Researcher: The target is 4-hydroxy-4-methyl-2-oxoglutarate aldolase: MNAANPSSAEPSTNTCDLGDKYKNDTTGAFRALPPVFRNYGARMRFAGPVSTVRCLDDNSMVKAALEEPGAGRVLVIDGGGSLRRALVGGNIAAGAARNGWAGVVVDGCVRDSAELAAADVGIRALGLMPLPTDRKNQGLRDVAVQIQGVTVRPGEWLVADEDGIVVMPAPV

The starting minibinder is: MKAAKAYLNFLINASDNELAYFSDYQLKSLSKLYEEEYDEEEKKKFLKVLKKALKVVKEKAKKGDKNAKKKEKLLEEYIKKYEK

Predicted structure:
Amino acid sequence: MNAANPSSAEPSTNTCDLGDKYKNDTTGAFRALPPVFRNYGARMRFAGPVSTVRCLDDNSMVKAALEEPGAGRVLVIDGGGSLRRALVGGNIAAGAARNGWAGVVVDGCVRDSAELAAADVGIRALGLMPLPTDRKNQGLRDVAVQIQGVTVRPGEWLVADEDGIVVMPAPV
Amino acid sequence: MKAAKAYLNFLINASDNELAYFSDYQLKSLSKLYEEEYDEEEKKKFLKVLKKALKVVKEKAKKGDKNAKKKEKLLEEYIKKYEK
Repeated sequence: MNAANPSSAEPSTNTCDLGDKYKNDTTGAFRALPPVFRNYGARMRFAGPVSTVRCLDDNSMVKAALEEPGAGRVLVIDGGGSLRRALVGGNIAAGAARNGWAGVVVDGCVRDSAELAAADVGIRALGLMPLPTDRKNQGLRDVAVQIQGVTVRPGEWLVADEDGIVVMPAPV
Repeated sequence: MKAAKAYLNFLINASDNELAYFSDYQLKSLSKLYEEEYDEEEKKKFLKVLKKALKVVKEKAKKGDKNAKKKEKLLEEYIKKYEK
């Protein structure tokens, strides 16, 4: 009867149900991110409208964005896939949770894993790196970004759960 | 639905850059939300967002942004459709 958990009645919150719904999409509007992101935050399941940052080894714009009221947004951080420095640490993650962000998806690294695990916010990243960035106020906010070869635009809708991360033009 | 309401709240609070970067696909998806999910109060708020987006795009078009000129025309069409 119920092949999916309670989430089968709300396909917008279940990545596999969304995958079934859009399995025949030929437009490319529905996209799954490659399965290279690991979960570090306390919130395994999250969804929300996307805001973006593009940066390289400088988390100034990440910090600035996450200090704002999140209002259920997901911040997608195009760190270029760099593994050299952590873009999100424990203090930033705790702030994001307090500020009402639903999640943070990092094409790069994070640190302070114990503090991240305690923060009530979704956190996805490529891995752990104990070295912080050297903040020089560089980066761009609110622009189209590339996350592991997938284009993500401000205002798109992102859903994440145990089975992955998907992006679409608007909530469904 | 909860997602549609949360999305409208995002749009109301969106930055000028966020409003300027909407794709044609996003605008089409938003029109379905407007028609199928939003009540009359929410529709009025959505229309205000489109007008704010148009204002931002017009400023960029005056500065020679060719993509903004195309987007300006599209936003005008949606606004006209929903003001009726």

Modeller: All structures and outcomes here are computed predictions, not measurements.

Researcher: The first round is Y7W. The binder's Y7 lies against the target's P49, G155, W157 and P171, hydrogen-bonding to the G155 backbone. What happens?

Modeller: The swap is predicted to be damaging and is dropped. The binder's placement becomes too uncertain for contacts to explain why.

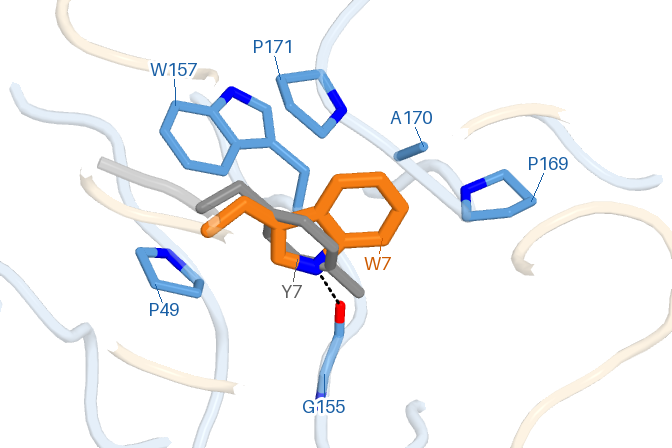
Y7W near the target's G155 and W157, with the old side chain gray, the new one orange and target residues blue. The close-ups each come from a single predicted structure, whose polar contacts are dashed; the text follows the consensus of the predictions, so the two can differ.

Researcher: What about F22M+Y25K+E77K? Of these, only Y25 has a steady partner, the target's T27.

Modeller: The set is predicted to be advantageous and becomes the running best. K25 hydrogen-bonds to the target's T27 backbone and lies along T27, A29 and P169. M22 grazes the target's P154, while K77 stays clear. Lysine's flexible reach may help, but no swap is isolated.

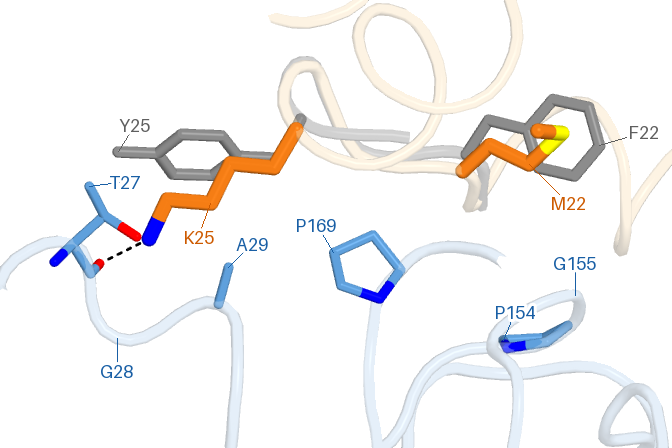
Y25K and F22M with the target's T27, A29, P154 and P169.

Researcher: And M1S+A6I+F10Y? On the target, M1 touches E10 and P11, A6 brushes P49, and F10 rests on P49, R73 and G155.

Modeller: These are predicted to be advantageous together, so they carry forward. S1 only skims the target's S8, but I6 settles on P49, and Y10 keeps the ring's partners while hydrogen-bonding to the G155 backbone. Fuller packing and the added hydroxyl may both contribute.

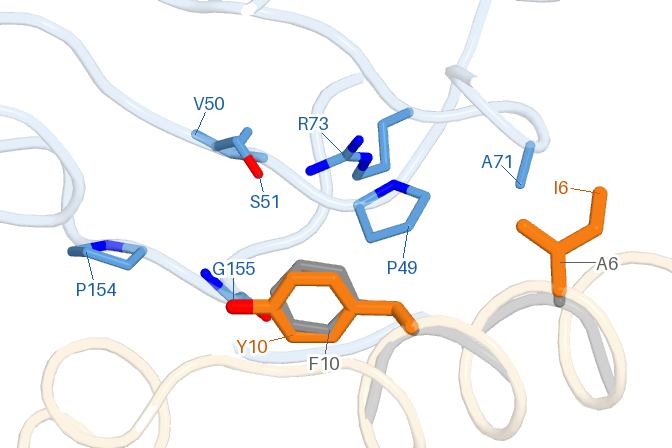
F10Y and A6I beside the target's P49, R73 and G155.

Researcher: How does E18K fare? E18, in the binder's second helix, hydrogen-bonds to the target's S51 and touches P154 and the similarly charged D142.

Modeller: It is predicted to be severely damaging and is discarded. The binder docks differently, with K18 against the target's W157. Reversing the charge sounds attractive beside an aspartate, but a long, positive side chain may not fit the original site.

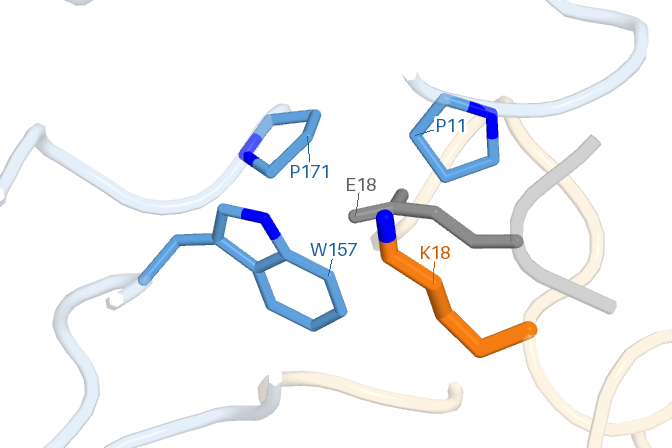
E18K with the target's P11, W157 and P171, the old binder overlaid on the new pose.

Researcher: Now I6L+Y10W+Q26M. I6 touches the target's P49, Y10 and Q26 both hydrogen-bond to its G155 backbone, and Q26 also lies on E156 and P169.

Modeller: The combination is predicted to be damaging, so the running best stands. L6 moves to the target's W157. W10 and M26 keep their packing, but both hydrogen bonds disappear, a plausible cost that cannot be assigned to one swap.

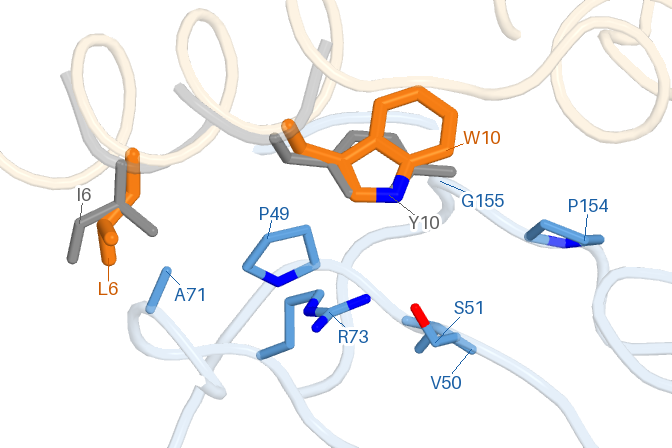
Y10W and I6L near the target's P49, R73 and G155.

Researcher: What does Y7W do on the running best? Y7 still meets the target's P49, G155, W157 and P171.

Modeller: Here it is predicted to be advantageous and is kept. W7 retains the hydrogen bond to the target's G155 backbone and covers W157, A170 and P171. Indole offers both a donor and a broad nonpolar face. Given the first round, its benefit apparently depends on the intervening swaps.

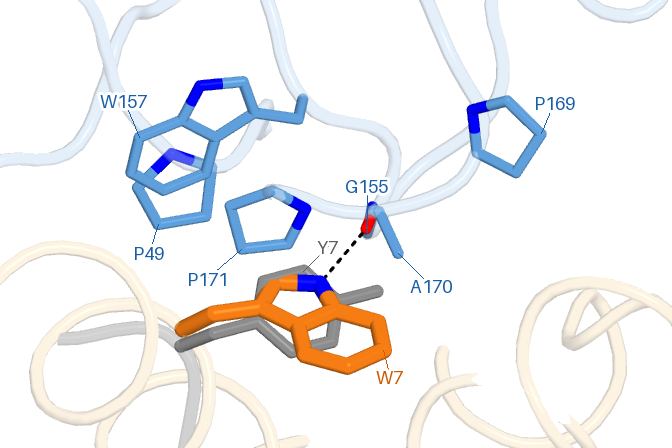
Y7W among the target's G155, W157, A170 and P171.

Researcher: What about E18A? E18 now sits against the target's D142 and P154, without its bond to S51.

Modeller: Alanine is predicted to be strongly damaging and is not adopted. A18 touches only the target's D142, and the binder's Y21 loses its hydrogen bond to the target's A144 backbone. In this setting, lost contact may outweigh relief from charge repulsion.

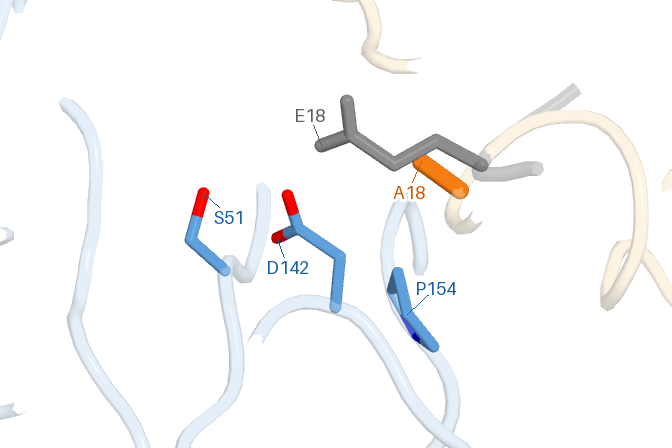
E18A beside the target's S51, D142 and P154.

Researcher: Next is K2A+I6R+Y38P. K2's backbone bonds to the target's E10, I6 nestles against P49, G72 and W157, and Y38 grazes N5.

Modeller: This round is predicted to be very damaging, and nothing is kept. R6 bonds to the target's A47 and G72 backbones and touches W157, but leaves P49. The binder's backbone bonds to the target's E10 vanish, and P38 has no steady partner. Any of these losses could matter.

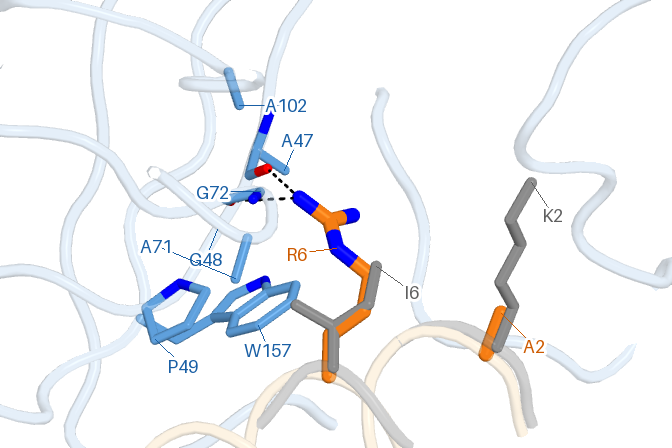
I6R and K2A, with the target's A47, P49, G72 and W157.

Researcher: And Y21Q? Y21 spreads over the target's V143, A144, R153 and P154, hydrogen-bonding to the A144 backbone.

Modeller: The swap is predicted to be heavily damaging and is set aside. Q21 bonds to the target's D142 and A144 backbones but packs only against V143 and P154. With the binder's other residues unchanged, an extra hydrogen bond seems not to repay the ring's lost coverage.

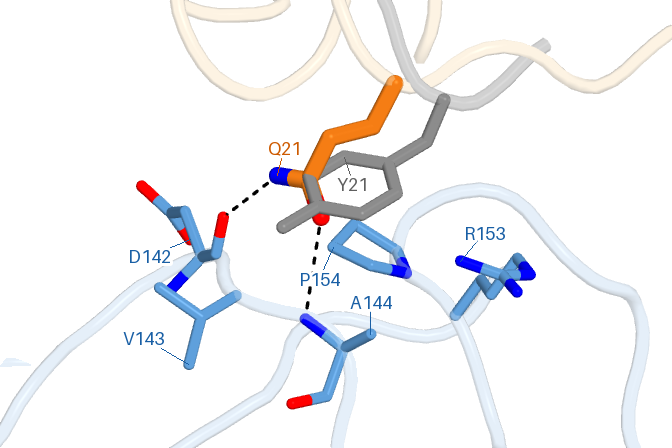
Y21Q with the target's D142, V143, A144, R153 and P154.

Researcher: What of L30I? L30, in the binder's third helix, has no lasting target contact.

Modeller: It is predicted to be severely damaging, so leucine stays. I30 makes no steady contact either, yet the binder's I6 and Y21 lose some of theirs. Branching nearer the backbone might disturb the helix, though the contacts do not establish that.

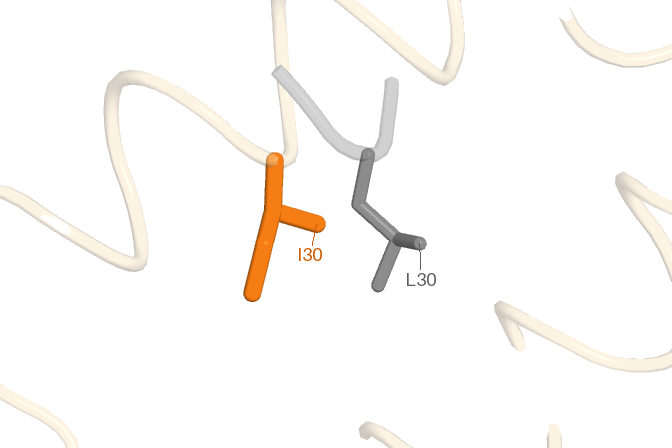
L30I, with no target residue close enough to draw.

Researcher: How about A4K+E18A+Y21Q? A4 brushes the target's P171, E18 meets D142 and P154, and Y21 covers V143, A144, R153 and P154.

Modeller: Together they are predicted to be advantageous and form the new running best. K4 hydrogen-bonds to the target's P6 and S7 backbones. A18 touches the target's D142 and P154, Q21 bonds to A144 and R153, and the binder's S15 and N17 gain bonds to the target's D142 and R141, respectively. Two swaps that each hurt alone may let the helix reseat when paired, although K4 could also be responsible.

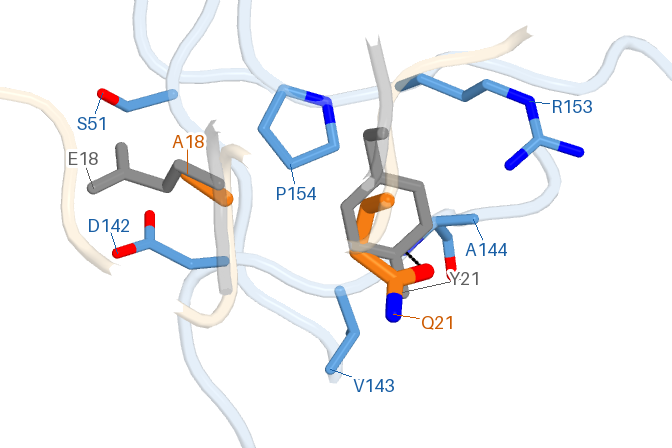
Y21Q and E18A beside the target's D142, A144, R153 and P154.

Researcher: Then I6V+A18R+Y38I? On the target, I6 contacts P49, A18 contacts D142 and P154, and Y38 contacts N5.

Modeller: They are predicted to be highly damaging and are rejected. The binder shifts: V6 touches the target's P49 and W157, R18 keeps only P154, and I38 has no steady partner. This fits the idea that long, positive residues suit position 18 poorly, without proving it.

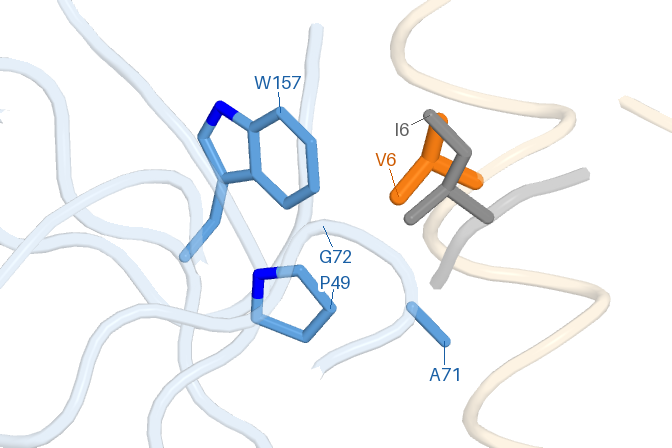
I6V near the target's P49, G72 and W157.

Researcher: What does E41K do? E41, in the binder's fourth helix, makes no steady target contact.

Modeller: It is predicted to be tolerated, with essentially no change, and the running best keeps E41. K41 also stays clear, which probably explains the indifference.

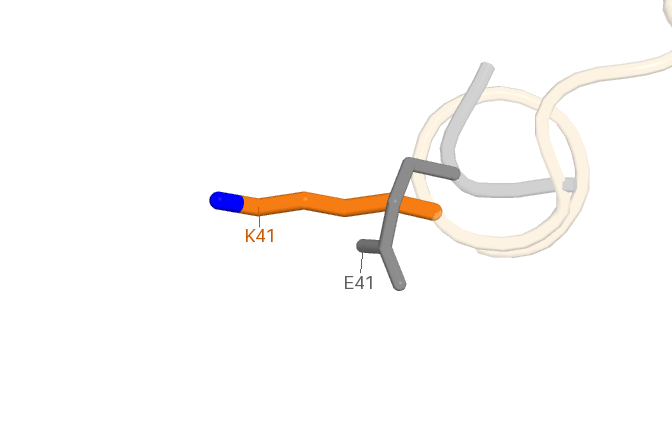
E41K, with no target residue within drawing range.

Researcher: And L33Y? L33, in the binder's third helix, leans on the target's V172.

Modeller: Tyrosine is predicted to be advantageous and joins the running best. Y33 hydrogen-bonds to the target's P171 backbone, and the binder's I6 regains the target's G72. The hydroxyl probably provides an anchor that leucine cannot.

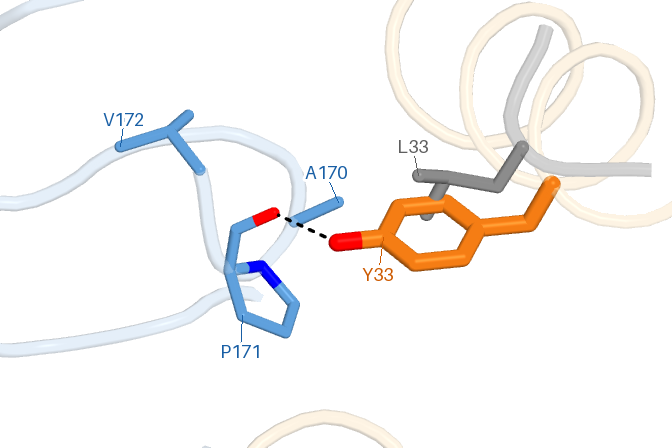
L33Y beside the target's A170, P171 and V172.

Researcher: What about D24L+Q26V+K66E? Only Q26 steadily engages the target, bonding to the P154 backbone and lying on E156 and P169.

Modeller: The set is predicted to be badly damaging and is dropped. V26 retains only the target's P169, while L24 and E66 make no steady contact. Valine's short, nonpolar side chain cannot replace the amide's bond, though the other swaps may share responsibility.

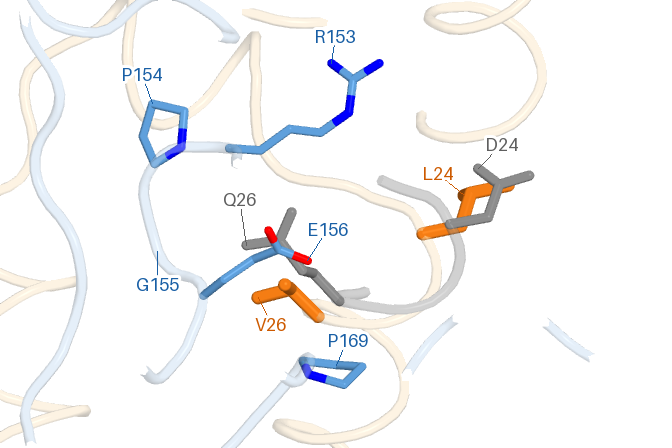
Q26V and D24L near the target's P154, E156 and P169.

Researcher: Which design is best overall?

Modeller: The one completed by L33Y, predicted to be far better than the start, with a confidently modelled interface: SKAKKIWLNYLINASDNALAQMSDKQLKSLSKYYEEEYDEEEKKKFLKVLKKALKVVKEKAKKGDKNAKKKEKLLEKYIKKYEK

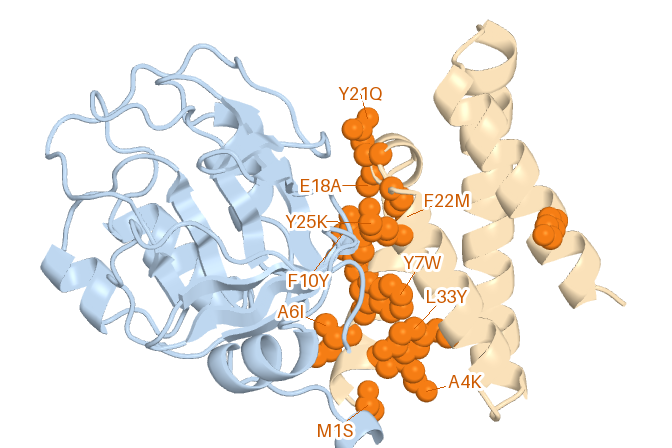
The final complex, with the target pale blue, the binder pale orange and side chains changed from the start as orange spheres.

Researcher: What does this target want from a binder?

Modeller: The predictions favor side chains that pack against its prolines while hydrogen-bonding to exposed backbone. The binder's I6 supplies nonpolar bulk at the target's P49. W7 and Y10 provide rings with donors for the target's G155, and Y33 does likewise at P171. The binder's long, polar K25 and Q26 reach the target's T27 and P154, while small A18 and polar Q21 fit around its D142 to A144 loop, with support from the binder's S15 and N17.

Context matters: W7 helps only after other swaps, and A18 and Q21 are favored only in combination with each other and K4. The predictions argue against isoleucine at binder position 30, long, positive residues at 18 and, more tentatively, giving up the hydrogen bonds at 10 and 26.